# Tuning a nanobody against a Streptomyces VOC family protein

Our target is a VOC family protein from Streptomyces.

Target sequence: MSILKTYARLYADSVEQALPLLQQLTGSAEPDLRFTDGEVELVGIGDFLLFAGPPEERAKHMHASATVVVADLDDLTETLIAGGAVITEAATPAPTGRYLYARHVGGPEVEYVEWTPDLVQRIISQ

Starting nanobody: QVQLVESGGGLVQAGGSLRLSCAASGSISSIDNAGWYRQAPGKQRELVAAILIDGLRLYADSVKGRFTLSRDNAKNTVYLQMNSLKPEDTAVYYCNVNAGRNYWGQGTQVTVSS

A model of the two together, with the target as the first chain:
């Protein structure tokens, strides 16, 4: 199994505005992941990944319909290409590991992420 | 407006230690994320260590137990203590800091001889 977790992506002006309802819906008191990318704050809670920040900055993230955490990004890439998907952004380092973007047949774009082992242990394996 | 000054790289024998520093200059109230990345010749840049806004520290598997990331908020400085260095640690090391914007250092060479 290569897929470890799938996030629904949400967008808001601020974490303070959006987070309370997500806490209520997921039953989670605290996010399990929180980090920043420029002026945008990314918050993982339950199966939601919240992108909070100025409209023009968070819009840069809105081209993808999902974020999918995988065990091995290189293996996933082979599967994606064999299946006819196009890698639109090659594997790039990030604070949480590395990510890429791929456009699936029919047009939807998905972010695929390989987390560091520490983060997998914390969020997936517990 | 914010500049990152990396220091502490150099040539060291296997088993040795180095401490990298990344000082952020300018009007910066706090560091949200900070981390170190490295790129060896012919390889992709990879994450070495990061500390996230919530204080979570993350390390690449290859450096766990040998490298320690820390920061001094009073000096707006991030450190990477690198112990038990191996030849495979040879790379250009880049500091990355998020403090309202993403900033990258110019890189500092670390060379570990066998």
């Amino acid at each position: 199994m290569s897929i470890l977790k799938t996030y629904a992506r949400l967008y808001a002006d601020s974490v303070e505005q959006a987070l309370p309802l997500l806490q209520q819906l997921t039953g989670s008191a605290e996010p399990d992941l929180r980090f920043t990318d420029g002026e945008v704050e990314l918050v993982g809670i339950g199966d939601f990944l919240l992108f909070a920040g100025p409209p023009e900055e968070r819009a840069k993230h809105m081209h993808a319909s999902a974020t999918v955490v995988v065990a091995d990004l290189d293996d996933l890439t082979e599967t994606l290409i064999a299946g006819g998907a196009v890698i639109t952004e090659a594997a790039t380092p990030a604070p949480t590991g590395r990510y890429l973007y791929a456009r699936h047949v029919g047009g939807p774009e998905v972010e695929y992420v390989e987390w560091t082992p520490d983060l997998v242990q914390r969020i997936i394996s517990q | 407006q914010v500049q990152l000054v990396e220091s502490g790289g150099g040539l060291v024998q296997a088993g040795g230690s180095l401490r990298l520093s990344c000082a952020a200059s300018g009007s910066i109230s706090s560091i949200d994320n900070a981390g170190w990345y490295r790129q060896a010749p012919g390889k992709q840049r990879e994450l070495v260590a990061a500390i996230l806004i919530d204080g979570l520290r993350l390390y690449a598997d290859s450096v766990k137990g040998r490298f320690t990331l820390s920061r001094d908020n009073a000096k707006n400085t991030v450190y990477l203590q690198m112990n038990s260095l191996k030849p495979e640690d040879t790379a250009v090391y880049y500091c990355n800091v998020n403090a309202g914007r993403n900033y990258w250092g110019q890189g500092t060479q670390v060379t570990v001889s066998s």

Every structure and outcome here comes from computation, and none has been confirmed by experiment.

## CDR1 and CDR3 at the target's strand and loop

We begin with D32N in the binder's CDR1, numbering each chain sequentially, and predicted binding is greatly improved. Aspartate and asparagine alike rest against target T36. Nearby, binder N33 gains contact with target F35, and binder N102 gains a hydrogen bond to the backbone of target G38, while binder N98 stops packing against that glycine. Perhaps shedding a negative charge suits this acidic stretch of the target. This design becomes our template, the one we build on and compare against.

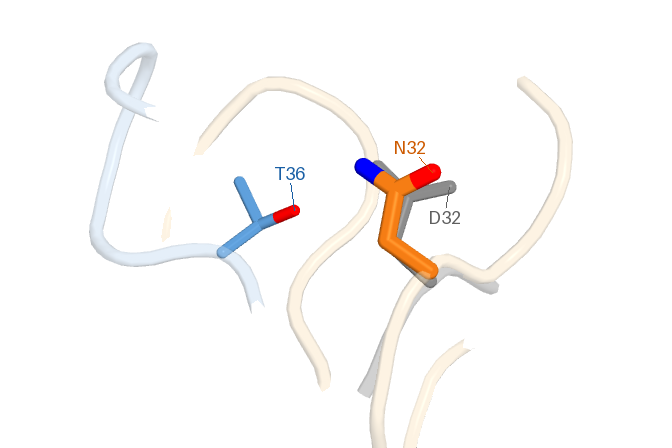
D32N beside target T36, with the old side chain gray, the new one orange and the target blue. Here and below, any dashes link polar atoms that lie close in one sampled model; the description keeps to bonds found in a majority of the models.

Over in CDR3, N102S ranks far worse. The asparagine hydrogen-bonds to target D37 and the backbone of G38, whereas serine only grazes G38. Serine is probably too short to reach these partners, and a backbone hydrogen bond gained between binder G100 and target E39 does not compensate. We keep N102.

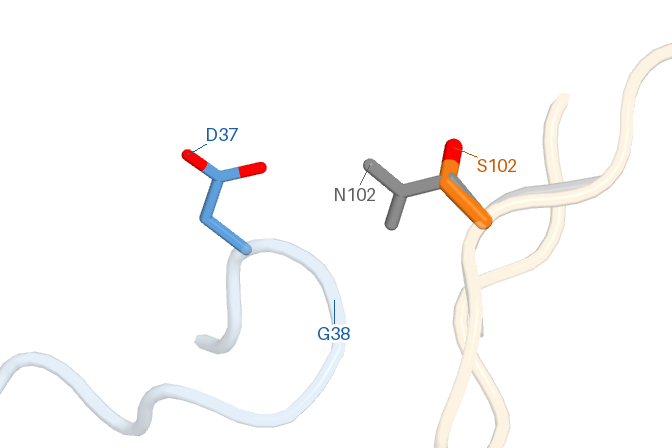
N102S with target D37 and G38.

## CDR1 and CDR2 around target P95

Now take N33L/Y59K, which spans CDR1 and CDR2. Predicted affinity decreases sharply. In the template, binder N33 touches target F35 and hydrogen-bonds to the T36 backbone, while binder Y59 merely brushes target T116, P117 and D118. The mutant cannot be placed reliably on the target, and this pair alone does not tell us which mutation is responsible.

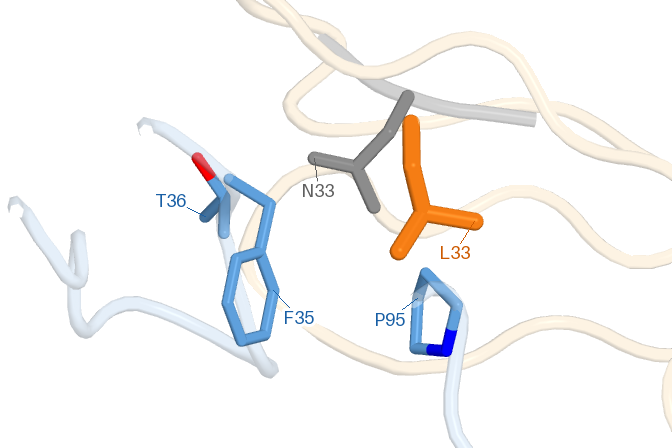
N33L overlaid on the template's pose, with target F35, T36 and P95.

L58N, in CDR2, is predicted to strengthen binding. Leucine lies against target T96 and L119. Asparagine retains the L119 contact, reaches target T116 and makes a hydrogen bond to the backbone of target P95. Binder L52 also shifts its contact from target F35 to P95, and binder N33 loses touch with F35. The likely advantage is that an amide can satisfy a backbone polar group, which leucine cannot do. L58N joins the template.

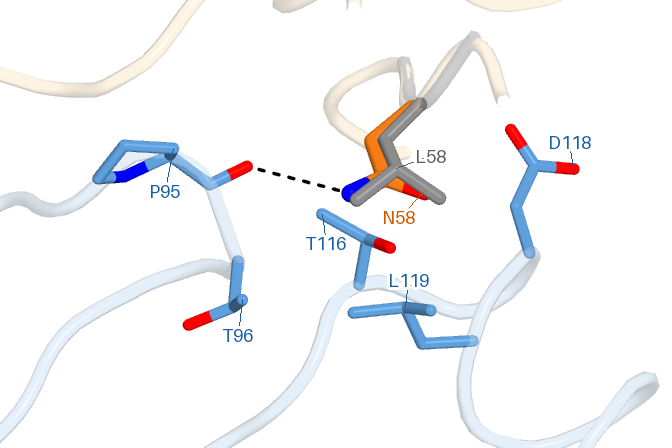
L58N among target P95, T96, T116, D118 and L119.

With N33L/A50W, we expect a much weaker binder. The template's N33 hydrogen-bonds to target T36, backbone included, and A50 in CDR2 sits against target P95. Leucine has no polar group for those bonds, and tryptophan may crowd the proline. These remain guesses, since the mutations come together and the modelled complex is uncertain.

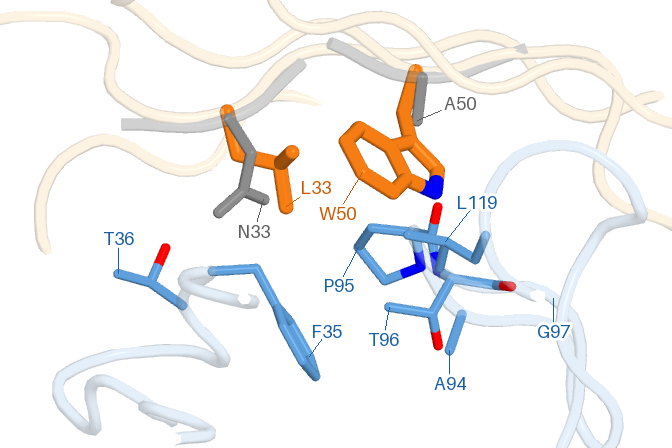
N33L/A50W superimposed on the template's pose, near target F35, T36, P95 and T96.

What about R57K in CDR2? Predicted binding is essentially unchanged. Either side chain is positive and only skims target D118, so the swap seems to matter little to the interface. The arginine stays.

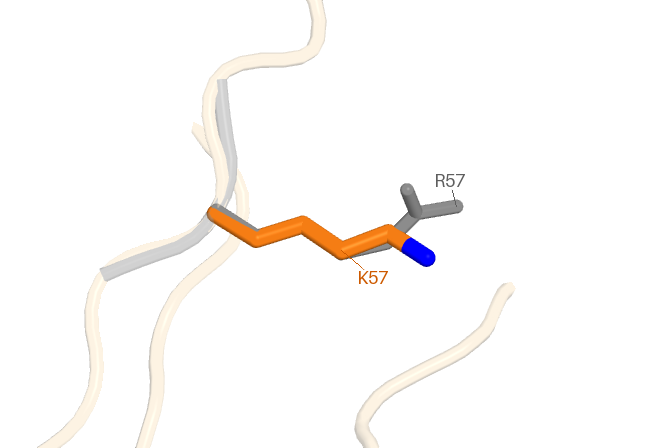
R57K, with no target residue near enough to draw.

Back in CDR1, N33R on its own is predicted to weaken binding severely. No dependable arrangement of the complex emerges, so we cannot say what arginine touches. Plausibly, its long, charged side chain cannot reproduce the close hydrogen bonding of asparagine with target T36.

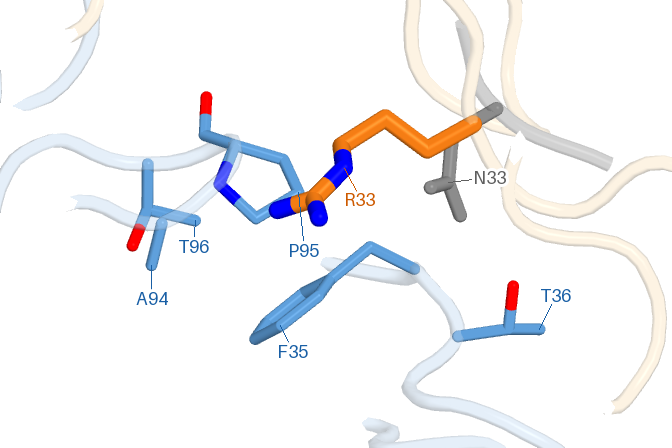
N33R laid over the template's pose, with target F35, T36, A94, P95 and T96.

Histidine at the same position, N33H, ranks far worse than the template. It still hydrogen-bonds to target T36 and presses against T36 and P95, but the bond to the T36 backbone is gone. Binder Y59 also loses its backbone bond to target D118, and binder N98 its packing against target T36. Taken together, the replacements suggest that position 33 depends on the particular size and geometry of asparagine.

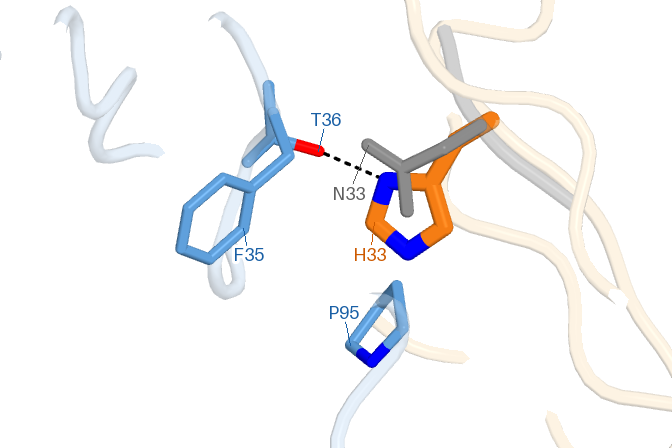
N33H next to target F35, T36 and P95.

Returning to CDR2, N58S leaves predicted affinity about where it was. Serine gives up the hydrogen bond to the target P95 backbone and the contact with L119, but forms a hydrogen bond with target T116. One polar partner can apparently stand in for another here. The template retains N58.

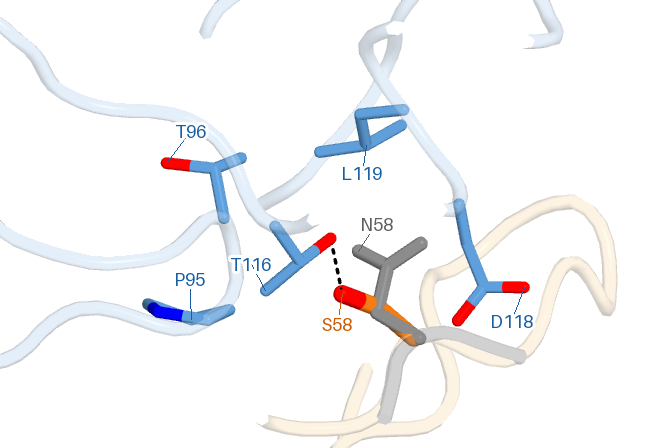
N58S amid target P95, T96, T116, D118 and L119.

In the same loop we have L52S, for which predicted binding is greatly reduced. Leucine rests on the ring of target P95, and with serine the binder's placement becomes unreliable. A small polar side chain is presumably a poor substitute for that nonpolar contact.

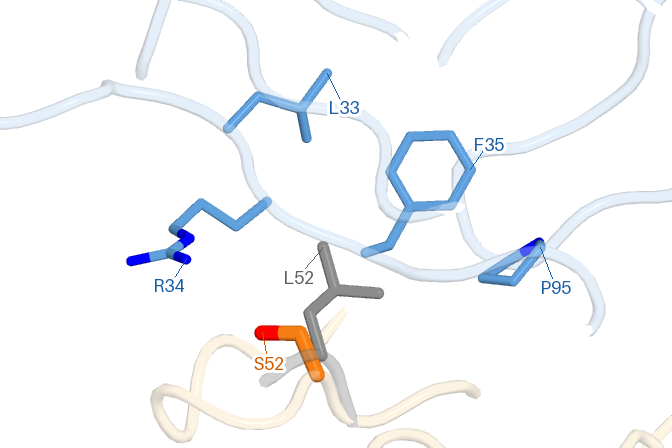
L52S overlaid on the template's pose, with target L33, R34, F35 and P95.

## CDR2 between the target's strand and helix

The next design, Y59R, is expected to be a far weaker binder. Binder Y59 hydrogen-bonds to target D118 through its backbone, which arginine could in principle do too. We have no trustworthy structure for the mutant complex, and the known contacts do not explain the loss.

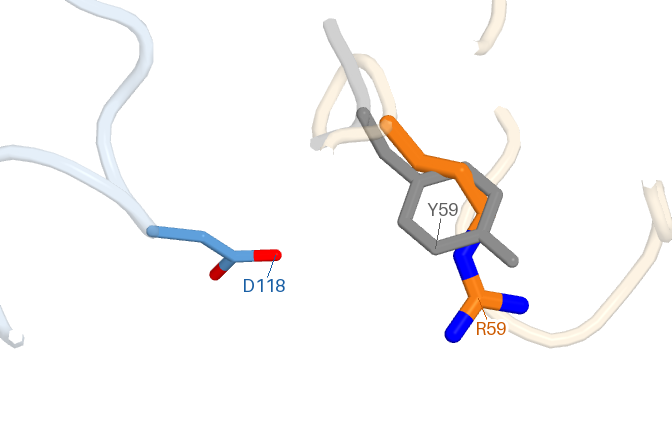
Y59R near target D118.

L52V keeps position 52 hydrophobic, and predicted affinity decreases steeply. As with serine, the binder finds no convincing position on the target. Since a polar and a nonpolar replacement fare alike, we can infer that leucine's reach toward target P95 matters, and that the shorter, beta-branched valine lacks it.

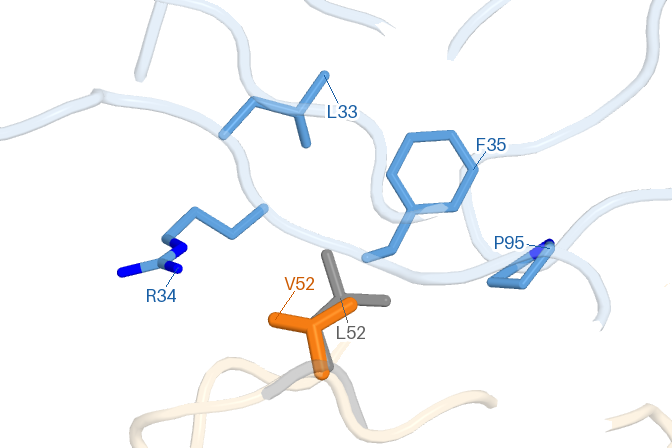
L52V superimposed on the template's pose, beside target L33, R34, F35 and P95.

Pairing CDR1 and CDR2 mutations in N32S/L56E gives a design that ranks much worse. Serine stays against target T36 and adds a hydrogen bond to it. Glutamate forms a salt bridge with target R122 but gives up leucine's contact with target L119. Elsewhere, binder R45 leaves target P93, and binder N102 loses its bond to the target G38 backbone. We cannot separate the mutations, but notice that new polar contacts do not guarantee a better prediction.

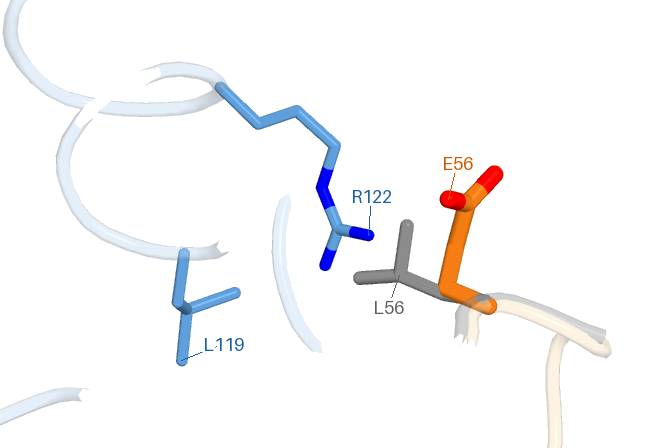
L56E facing target L119 and R122.

I53V/N58T, entirely within CDR2, makes no appreciable difference to predicted binding. Valine keeps isoleucine's contacts with target R34 and F35, loses T36 and E41, and gains a backbone-to-backbone bond with R34. Threonine trades target P95 and L119 for hydrogen bonds to T116 and D118. Meanwhile, binder N33 and N98 lose hydrogen bonding to the side chain of target T36. Gains and losses may simply cancel, and neither mutation is carried forward.

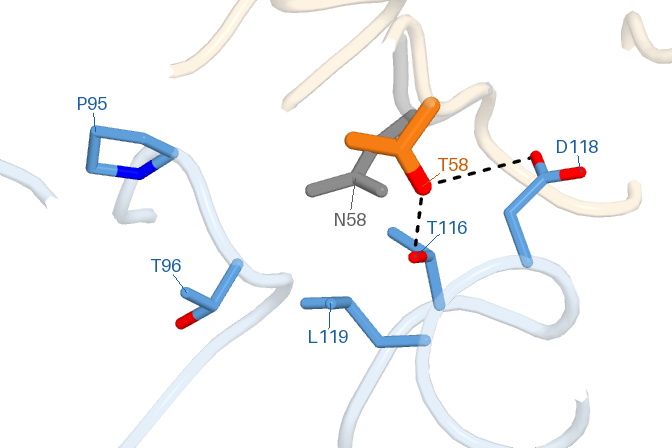
N58T with target P95, T96, T116, D118 and L119.

## The target's helix and the loop facing CDR3

Now consider L56F/N98D, in CDR2 and CDR3. Predicted affinity increases. Phenylalanine preserves leucine's contacts with target L119 and R122 and extends to D118. Aspartate keeps asparagine's hydrogen bonds to target T36 and the G38 backbone, although it puts a negative charge close to target D37. Binder N33 regains target F35, while binder N102 loses its bond to the G38 backbone.

Broader coverage of the helix by the aromatic ring may outweigh some charge repulsion, but no design tests either mutation alone. Both enter the template.

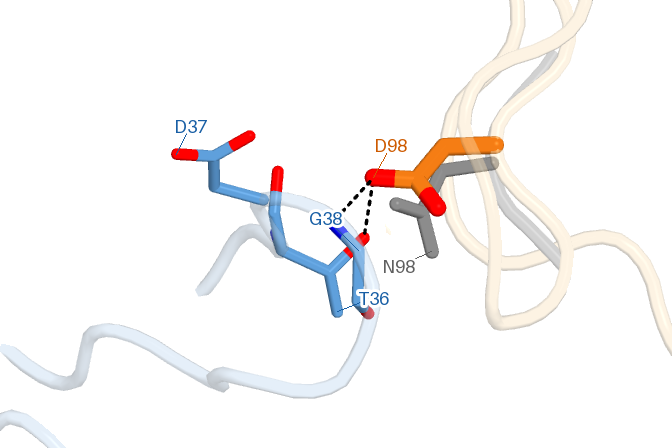
N98D alongside target T36, D37 and G38.

With R101H in CDR3, predicted binding is effectively unchanged. Arginine and histidine each make only glancing contact with target G38, which suggests a position at the fringe of the interface. We keep R101.

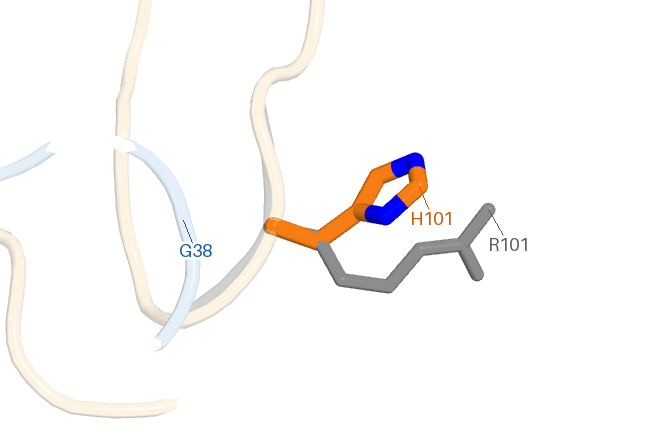
R101H near target G38.

## The interface as a whole

The best design overall is D32N/L56F/L58N/N98D. It ranks far better than the starting nanobody, and its interface is predicted with confidence.

Final sequence: QVQLVESGGGLVQAGGSLRLSCAASGSISSINNAGWYRQAPGKQRELVAAILIDGFRNYADSVKGRFTLSRDNAKNTVYLQMNSLKPEDTAVYYCNVDAGRNYWGQGTQVTVSS

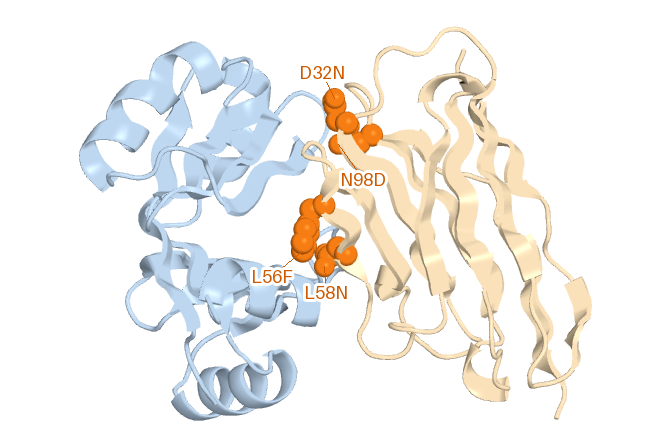
The final complex, with the target pale blue, the binder pale orange and side chains that differ from the start as orange spheres.

So what does this target want? Along target T36 to G38, the predictions favor compact hydrogen-bonding side chains: asparagine at binder positions 33 and 102, asparagine over aspartate at 32, and aspartate or asparagine at 98.

Around target P93 to P95, they favor a nonpolar contact from binder L52, accompanied by A50 and the framework residues Y37, R45 and L47. At binder position 58 they prefer a small polar residue, with asparagine and serine doing about equally well.

At the target's helix, the favored design lays binder F56 across D118, L119 and R122, a choice supported only together with N98D. It keeps binder Y59 and has salt bridges from binder D54 to target R122 and from binder K64 to target D118.

The predictions argue against replacing binder N33, shortening L52 or N102, putting arginine at 59, or combining serine at 32 with glutamate at 56.